Biochemist: What is the target, and where does the antibody sit on it?

Structural biologist: It is a DUF2277 domain-containing protein. The site spans several helices and the adjoining loops, mixing small nonpolar side chains with charged ones. Every structure and change in binding here is computed, not measured.

Biochemist: The target sequence is: MCRNITALRGLEPAATPEEIQAAALQYVRKVGGLSSISAATRPAVDEAVAEIAAATTRLLERLPERKVPPKTVPPLRRPEVVARLHAHD

The starting antibody Fv is: VH: EVQLVQSGAEVKKPGESLKISCKGSGYIVNLYGMGWVRQMPGKGLEWMGDIQPYNSKTTYSEKFKVQVTISADKSISTAYLQWSSLKASDTAMYYCARLRIMYIYGDDRYFDYWGQGTLVTVSS VL: DIVMTQTPLSLSVTPGQPASISCRSSQSLLDSEGYSYLHWYLQKPGQSPQLLIYRVSRRASGVPDRFSGSGSGTDFTLKISRVEAEDVGVYYCSQYLQGTSTFGQGTKVEIK

Here is the predicted structure of the unmutated complex.
């Protein structure tokens, strides 16, 4: 499992909705003790992800601009992940 | 409160251009998409396409992809549906609808809030 | 394109009686996680469509529990346990799979 909770401020290009949602989901799964998301838990998970993603987006918009990009990149930007996504197109 | 407010009704002649709008409020625009749905008089709903405002990625129904242009201006939370040359057969109600996008689990997508509709009448 | 077929196309119901609407897709709507991309919308007379049921069986906010959805794969059902006057309108099933969306033809529900 990739570590989706990572520095999102100052990325070039800026953090995407998918990256923000992935970080929010990782938080929700960790706090909720959820190794998997079932049909029974998914409604609550989806609402929590939406709220956290909104708050995270506002945070990133309001924080001062970073002068130096973060050293790490979100998992969804890693070349192996990007290649896999394009293979499914 | 989530609201989608569309531009007003239009009466046009064949051959004229038109751009109608849908302004979203009460939510983070870049976390959602915006779709356009046509309803011809007395007929059902037809998905025309949608857009993700944050990167301007558009997807069109094959039926509509050469007939209309979908665009967005994320700075004012507004999506657009545009014709370069209207036809009488374009007479219809046009709805915008917010596209809920969850990128996890195969990216469930559905339209959770709808605008009030824009009636477009094209007559000679 | 995935074709969505609704039956019946029109339904006249005595108040307080149940109603059932079928939706069949030309392809399976299951994803790899076992969720189906099947949703239901209601368009009341003179109104915009509204989300009624999402992911087969989940009621949208404010939707009464007399509405229920079921099904999997290619066959789906919307049930109204006791039809009320406010339930009149056109019901649409819809899918959004692989980047495109389609609607069923609609089922008009009337009170007789």
């Amino acid at each position: 499992m990739c570590r989706n909770i990572t520095a999102l401020r100052g990325l070039e290009p800026a953090a995407t909705p998918e990256e923000i949602q992935a970080a929010a989901l990782q938080y929700v799964r960790k706090v909720g003790g959820l190794s998997s998301i079932s049909a029974a838990t998914r409604p609550a998970v989806d609402e929590a992800v939406a709220e956290i993603a909104a708050a995270t987006t506002r945070l990133l918009e309001r924080l001062p601009e970073r002068k130096v990009p973060p050293k790490t990149v979100p998992p969804l930007r890693r070349p192996e992940v990007v290649a896999r996504l394009h293979a499914h197109d | 409160e989530v609201q989608l407010v569309q531009s007003g009704a239009e009466v046009k002649k064949p051959g004229e251009s038109l751009k109608i709008s849908c302004k979203g409020s009460g939510y983070i625009v870049n976390l959602y998409g915006m779709g356009w749905v046509r309803q011809m008089p007395g007929k059902g709903l037809e998905w025309m396409g949608d857009i993700q405002p944050y990167n301007s990625k558009t997807t069109y129904s094959e039926k509509f992809k050469v007939q209309v242009t979908i665009s967005a201006d994320k700075s004012i939370s507004t999506a657009y549906l545009q014709w370069s040359s209207l036809k009488a057969s374009d007479t219809a109600m046009y709805y915008c609808a917010r596209l809920r996008i969850m990128y996890i689990y195969g990216d469930d997508r559905y339209f959770d809030y709808w605008g009030q509709g824009t009636l477009v009448t094209v007559s000679s | 394109d995935i074709v969505m077929t609704q039956t019946p196309l029109s339904l006249s119901v005595t108040p307080g009686q149940p109603a059932s609407i079928s939706c069949r897709s030309s392809q399976s709507l299951l994803d790899s996680e076992g969720y189906s991309y099947l949703h239901w919308y209601l368009q009341k007379p003179g109104q915009s469509p509204q989300l009624l049921i999402y992911r087969v069986s989940r009621r949208a906010s404010g939707v009464p529990d007399r509405f229920s959805g079921s099904g999997s794969g290619t066959d789906f059902t919307l049930k109204i346990s006791r039809v009320e006057a406010e339930d009149v309108g056109v019901y649409y099933c819809s899918q959004y799979l692989q980047g495109t969306s389609t609607f069923g033809q609609g089922t008009k529900v009337e009170i007789k």

Numbering runs sequentially along each chain. Heavy-chain Met102, in CDR-H3, rests against target Asp46 and Val49. Is Met102Asp predicted to strengthen or weaken binding?

Structural biologist: To weaken it greatly, so the start remains the best design so far. No reliable pose emerges, but the likely problem is trading a nonpolar contact for a negative charge beside target Asp46.

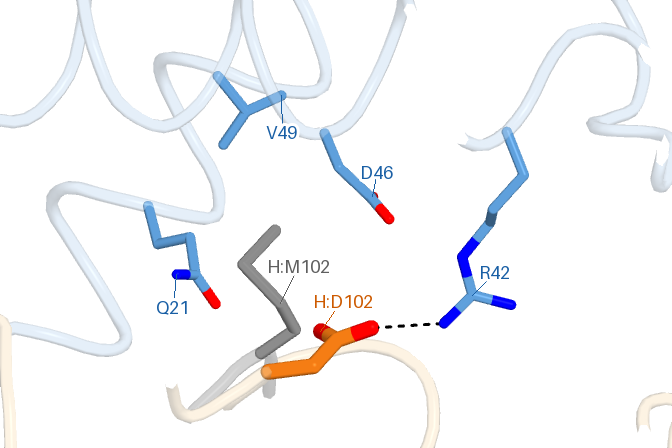
Heavy-chain Met102Asp near target Asp46 and Val49, with the old side chain gray, the new one orange and target residues blue. Each close-up shows one of several predicted models, with close polar atoms joined by dashes; the text goes by what most predictions agree on, which may be fewer bonds.

Biochemist: Light-chain Arg55, in CDR-L2, forms a salt bridge with target Asp46 and lies near target Arg42. Does Arg55Lys undermine what the design already does well?

Structural biologist: No, predicted binding keeps pace. Lysine retains both the salt bridge and the like-charged neighbor, so either positive side chain seems to serve. Arginine stays.

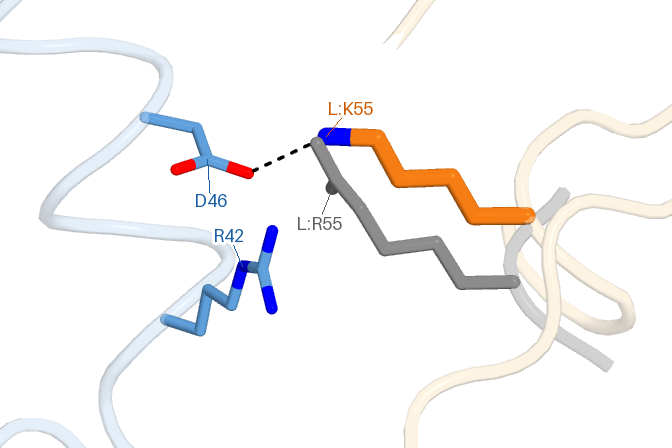
Light-chain Arg55Lys with target Arg42 and Asp46.

Biochemist: Heavy-chain Arg100, in CDR-H3, only grazes target Asp46 and Ala50. Should I prioritize Arg100Tyr when choosing binders to make?

Structural biologist: No particular reason to; predicted binding is about unchanged, and arginine is kept. Tyrosine just brushes target Asp46, suggesting that neither side chain contributes much in this design.

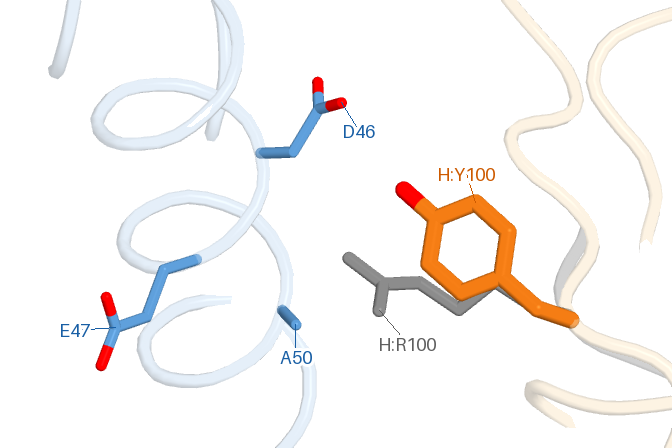
Heavy-chain Arg100Tyr with target Asp46, Glu47 and Ala50.

Biochemist: In the same loop, heavy-chain Ile104 leans on target Leu25. Is Ile104Val likely to make the binder stickier?

Structural biologist: No, binding is expected to stay similar, so isoleucine remains. Valine still reaches target Leu25 and also meets Gln21. It is one carbon shorter but branches the same way, which probably preserves the fit.

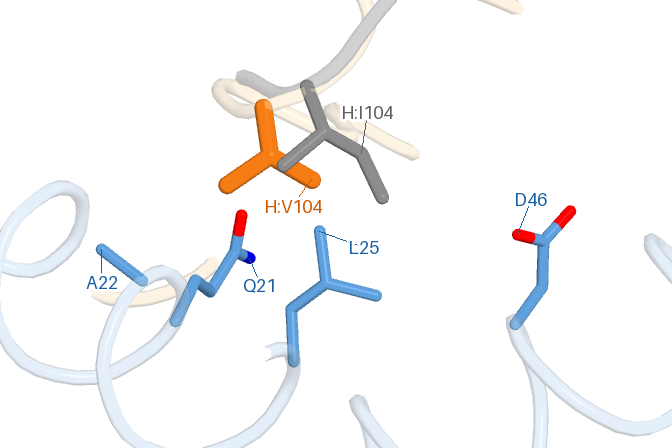
Heavy-chain Ile104Val with target Gln21 and Leu25.

Biochemist: Heavy-chain Tyr54, in CDR-H2, lies against target Thr16 and Pro17. True or false: Tyr54Gly would boost affinity.

Structural biologist: False; predicted affinity goes down. The variant's placement is uncertain, but aromatic rings often stack well on proline, and glycine presumably gives up that contact while loosening the loop.

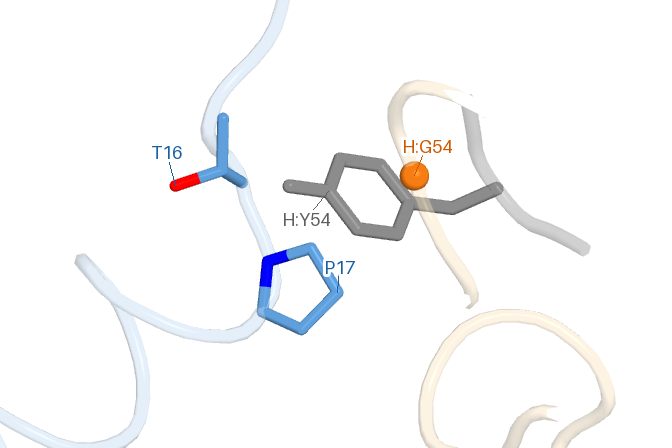
Heavy-chain Tyr54Gly with target Thr16 and Pro17.

Biochemist: Heavy-chain Tyr105, in CDR-H3, contacts target Arg42. Tyr105Ile: good idea or bad idea for binding?

Structural biologist: Neither, really; modelled binding holds steady. Isoleucine touches target Leu25 and Arg42, with a backbone hydrogen bond to the latter. Heavy-chain Ile104 also picks up target Glu18 and Ala22, and light-chain Tyr35 meets target Ser38. These additions may only offset the lost ring, and the change is not kept.

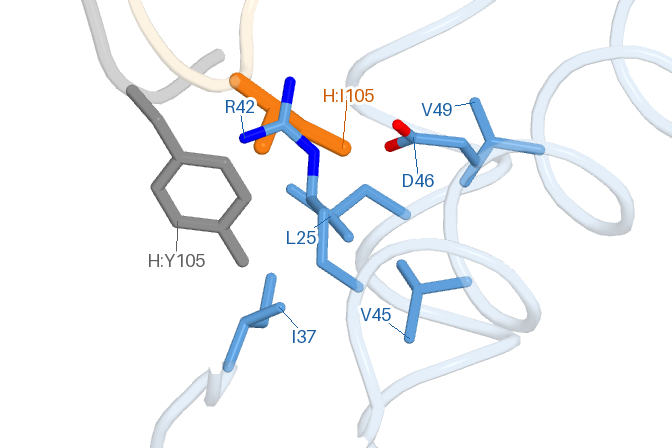
Heavy-chain Tyr105Ile with target Leu25 and Arg42.

Biochemist: Back to heavy-chain Tyr54, on target Thr16 and Pro17. Is Tyr54Ile predicted to strengthen or weaken binding?

Structural biologist: To weaken it sharply. There is no dependable structure to inspect, but being hydrophobic is apparently not enough here. A branched side chain may fit poorly where a flat ring lies.

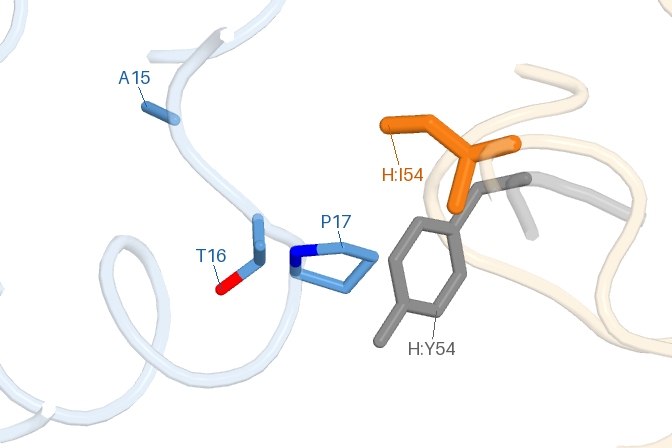
Heavy-chain Tyr54Ile with target Ala15, Thr16 and Pro17.

Biochemist: Heavy-chain Ile28, in CDR-H1, sits against target Ala54, Thr57 and Arg58. Does Ile28Gln undermine the best design so far?

Structural biologist: Yes, predicted binding falls, and the new contacts cannot be assigned with confidence. That helix face offers methyl groups and the hydrocarbon stem of an arginine, which probably suit isoleucine better than a polar amide.

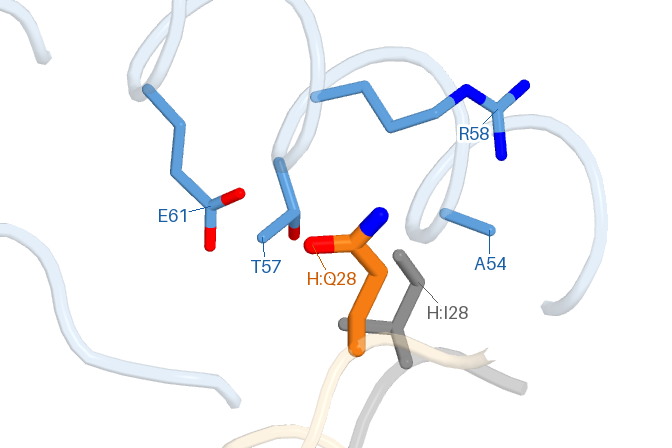
Heavy-chain Ile28Gln with target Ala54, Thr57 and Arg58.

Biochemist: Should I prioritize heavy-chain Tyr54Leu, another replacement for the ring on target Thr16 and Pro17?

Structural biologist: No, deprioritize it; computed binding falls steeply, again without a trustworthy pose. Glycine, isoleucine and leucine all lose to tyrosine, which points to a need for its shape, though the ring and hydroxyl are not tested separately. The start is still the best design so far.

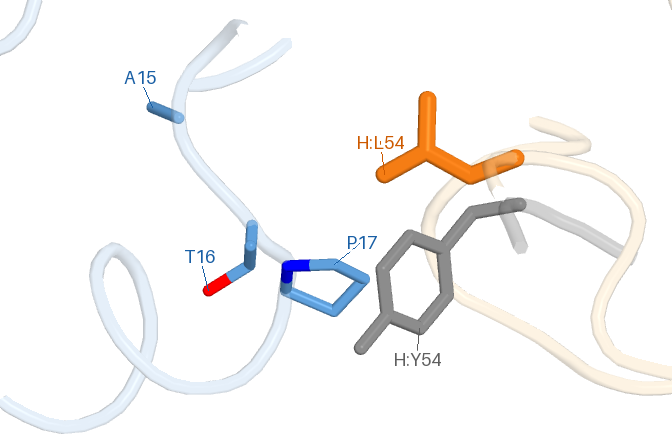
Heavy-chain Tyr54Leu with target Ala15, Thr16 and Pro17.

Biochemist: Light-chain Arg58, in CDR-L2, hydrogen-bonds to the backbone of target Ala39 and rests on target Pro43. Is Arg58Asn likely to make the binder stickier?

Structural biologist: Yes, it is predicted to be stickier, and it becomes the best design so far. Asparagine only skims target Pro43. Light-chain Tyr35 loses its hydrogen bond to the target Ala39 backbone, while heavy-chain Ile104 gains target Ala22. Those contacts don't explain the gain; having less positive charge in the region of target Arg42 might help.

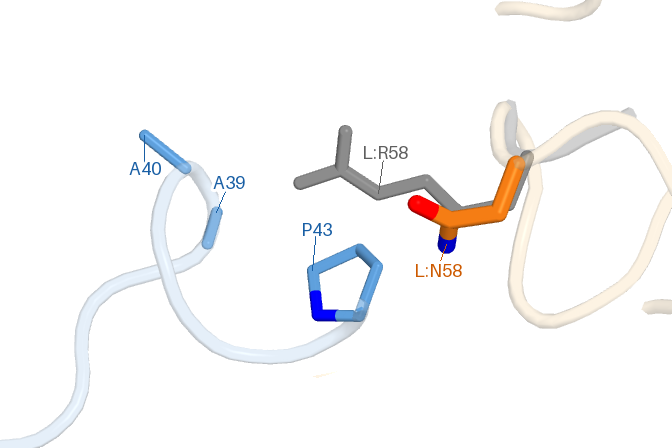
Light-chain Arg58Asn with target Ala39, Ala40 and Pro43.

Biochemist: On that background, consider heavy-chain Leu31 in CDR-H1, nestled among target Pro17, Ala53 and Ala54. True or false: Leu31Thr would boost affinity.

Structural biologist: False; predicted affinity drops a long way, so leucine stays. No clear pose is available, but the shorter, more polar threonine probably cannot fill that nonpolar patch between helices.

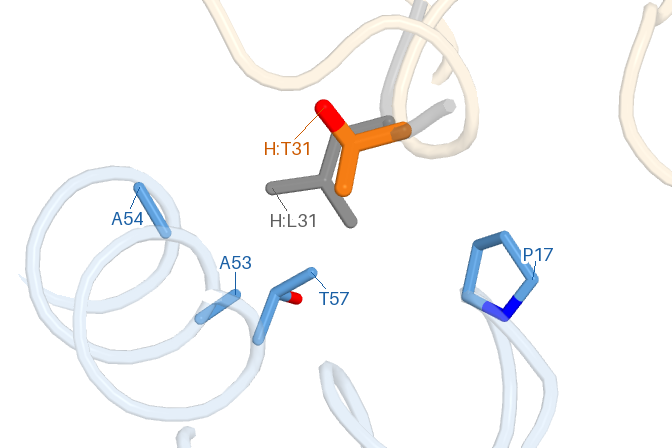
Heavy-chain Leu31Thr with target Pro17, Ala53 and Ala54.

Biochemist: Next door, heavy-chain Asn30 hardly reaches target Pro17. Asn30Tyr: good idea or bad idea?

Structural biologist: Good idea; predicted affinity rises, and the change is carried forward with light-chain Arg58Asn. Tyrosine lies against target Pro17 and Thr57 and hydrogen-bonds to the backbone of target Ala15. Heavy-chain Leu31 also gains target Ile20.

The ring's longer reach seems to outweigh losses in CDR-H3: heavy-chain Met102 leaves target Val49, heavy-chain Ile104 leaves target Ala22, and heavy-chain Asp108 loses its salt bridge with target Arg42.

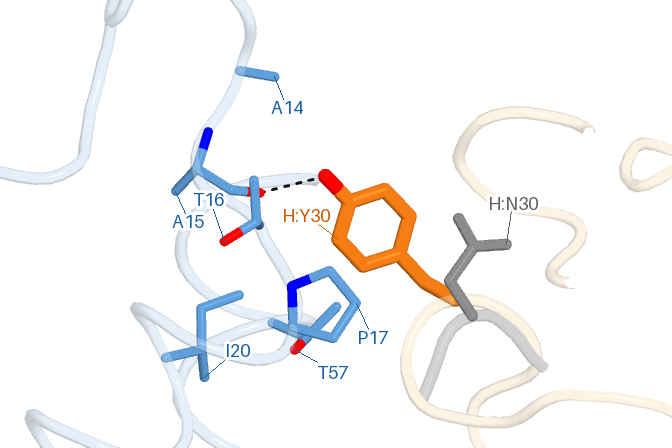
Heavy-chain Asn30Tyr with target Ala15, Pro17 and Thr57.

Biochemist: Heavy-chain Tyr105 now touches target Arg42 and Asp46, and hydrogen-bonds to that aspartate. Is Tyr105Val predicted to strengthen or weaken binding?

Structural biologist: To strengthen it, making this the best design so far. Valine itself has only a glancing contact with target Arg42. However, heavy-chain Arg100 gains a salt bridge with target Glu47 in place of a hydrogen bond to the target Asp46 backbone. Heavy-chain Met102 regains target Val49, and heavy-chain Ile104 meets target Arg42, although heavy-chain Leu31 and Tyr103 lose target Ile20 and Pro17, respectively.

A smaller residue may let its neighbors settle better. Isoleucine is neutral here in the starting design, so the benefit may depend on exact size or on the other changes.

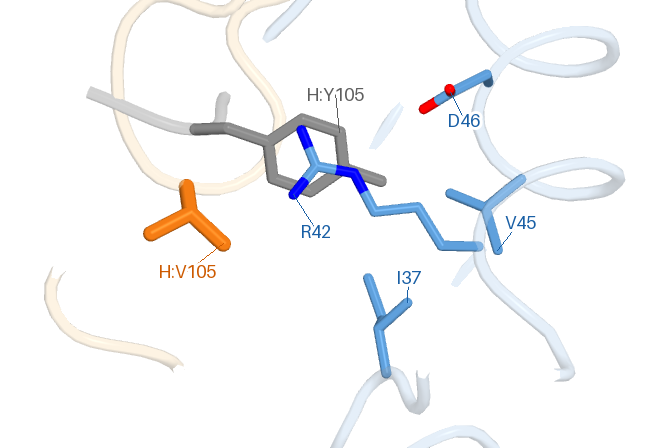
Heavy-chain Tyr105Val with target Arg42, Val45 and Asp46.

Biochemist: Heavy-chain Asp108, in CDR-H3, now only brushes target Arg42. Does Asp108Gln undermine what this design does well?

Structural biologist: Yes, predicted binding weakens, so aspartate stays. Glutamine makes no lasting target contact. Heavy-chain Met102 loses target Val49 and heavy-chain Ile104 loses target Arg42 and Val45, though some other contacts return. The negative charge may help hold the loop near target Arg42 even without a salt bridge.

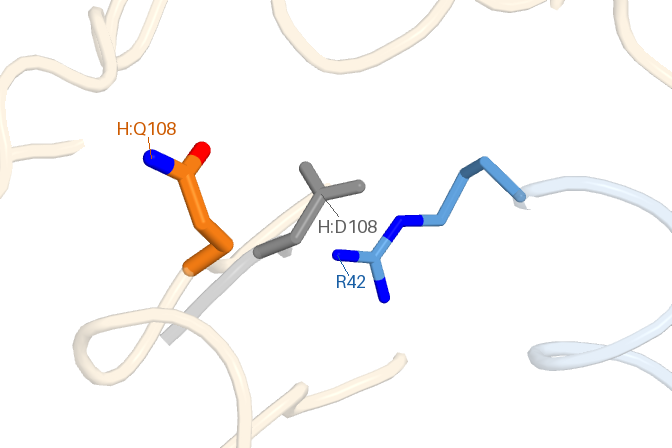
Heavy-chain Asp108Gln with target Arg42.

Biochemist: Heavy-chain Ile104 now fits among target Leu25, Arg42, Val45 and Val49. Should I prioritize Ile104Leu?

Structural biologist: No, deprioritize it; predicted binding falls. Leucine keeps target Leu25 and Val49 but exchanges Arg42 and Val45 for Asp46, and heavy-chain Asp108 ends up near that like-charged aspartate. Since valine is tolerated in the starting design, branching close to the backbone may be what matters.

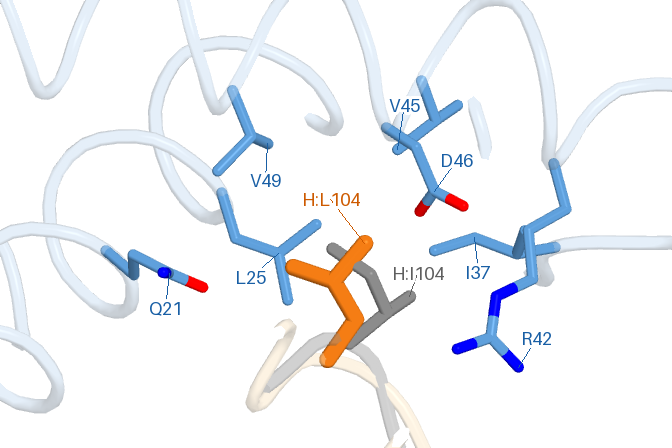
Heavy-chain Ile104Leu with target Leu25, Arg42, Val45, Asp46 and Val49.

Biochemist: Heavy-chain Tyr103 lies along target Glu18 and Gln21, with a backbone hydrogen bond to the glutamine. Is Tyr103Trp likely to make the binder stickier?

Structural biologist: No, expected binding is about the same, and tyrosine is retained. Tryptophan keeps those contacts and adds target Pro17, while heavy-chain Met102 meets target Gln21. Either ring seems to cover this surface adequately while leaving the backbone bond intact.

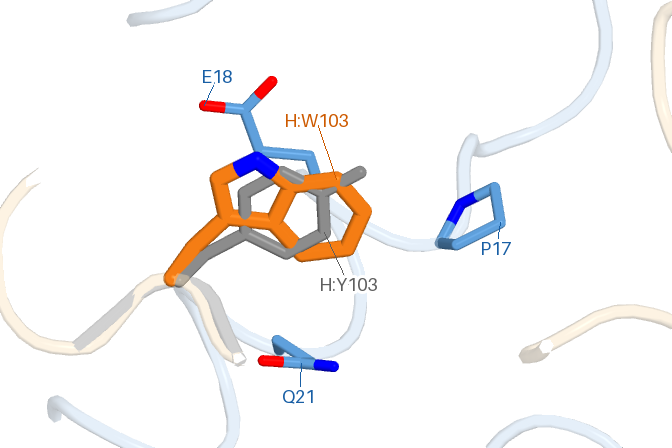
Heavy-chain Tyr103Trp with target Pro17, Glu18 and Gln21.

Biochemist: Heavy-chain Ile101 also hydrogen-bonds to target Gln21 through its backbone. True or false: Ile101Ser would boost affinity.

Structural biologist: False; computed affinity plunges. Serine loses the bond and scarcely meets target Gln21, and heavy-chain Ile104 loses target Arg42, Val45 and Val49. New hydrogen bonds, from heavy-chain Tyr54 to target Glu18 and heavy-chain Arg100 to the target Asp46 backbone, don't compensate. The isoleucine side chain probably braces CDR-H3 so that its backbone and neighbors can engage.

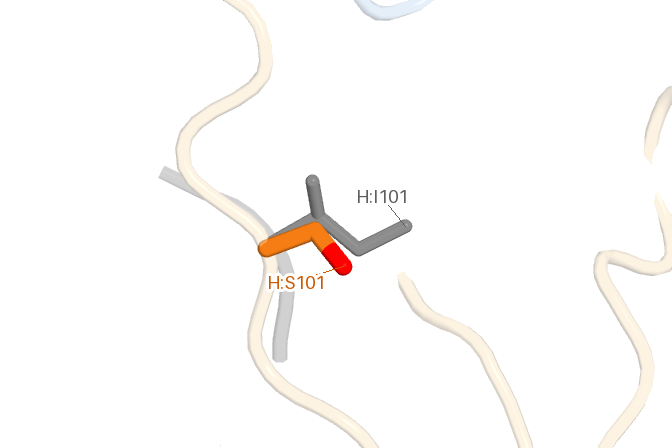
Heavy-chain Ile101Ser, with no target residue close enough to be drawn.

Biochemist: Heavy-chain Met102 rests on target Asp46 and Val49 in the best design so far. Met102Phe: good idea or bad idea?

Structural biologist: Bad idea; predicted binding drops. Phenylalanine keeps target Asp46 but misses Val49, and heavy-chain Ile104 loses target Val45, although heavy-chain Arg100 regains its bond to the target Asp46 backbone. With aspartate also disfavored, this position appears to need something both nonpolar and flexible.

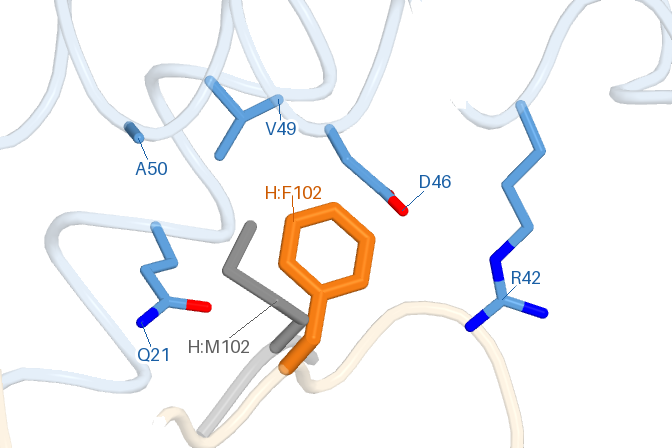
Heavy-chain Met102Phe with target Asp46, Val49 and Ala50.

Biochemist: Which design comes out best overall?

Structural biologist: The one combining light-chain Arg58Asn with heavy-chain Asn30Tyr and Tyr105Val. It is predicted to bind far better than the start, and its interface is modelled with confidence.

Its sequence is: VH: EVQLVQSGAEVKKPGESLKISCKGSGYIVYLYGMGWVRQMPGKGLEWMGDIQPYNSKTTYSEKFKVQVTISADKSISTAYLQWSSLKASDTAMYYCARLRIMYIVGDDRYFDYWGQGTLVTVSS VL: DIVMTQTPLSLSVTPGQPASISCRSSQSLLDSEGYSYLHWYLQKPGQSPQLLIYRVSNRASGVPDRFSGSGSGTDFTLKISRVEAEDVGVYYCSQYLQGTSTFGQGTKVEIK

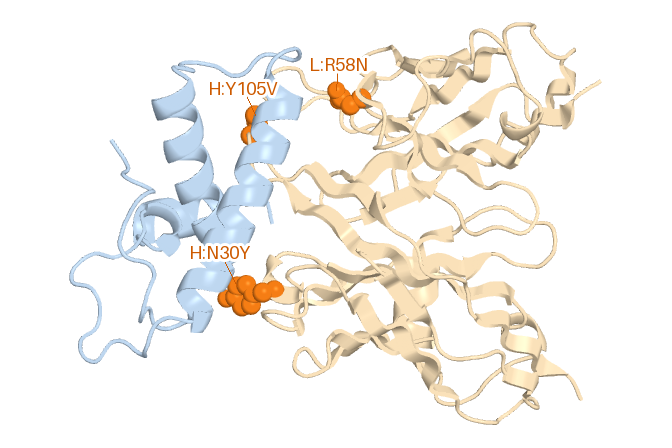
The whole final complex, with the target pale blue, the binder pale orange and side chains that differ from the start as orange spheres.

Biochemist: So what does this target want from a binder?

Structural biologist: The predictions favor nonpolar and aromatic cover around target Pro17 and the helix face carrying Ala53, Ala54 and Thr57. Heavy-chain Ile28, Tyr30, Leu31 and Tyr54 supply it, with Tyr30 adding a hydrogen bond to the target backbone.

In heavy-chain CDR-H3, they favor Ile101 and an aromatic residue at 103, both bonding through their backbones to target Gln21. Flexible heavy-chain Met102 and branched Ile104 together cover target Leu25, Val45 and Val49, apparently helped by a compact Val105 and an acidic Asp108 in the same loop. On the light chain, they favor a positive residue at 55 facing target Asp46, and asparagine over arginine at 58, while light-chain Tyr35 holds the target loop around Ser38.

They argue against polar replacements at heavy-chain 28, 31, 101 and 102, against removing the tyrosine at heavy-chain 54, and against assuming that one hydrophobic shape can stand in for another.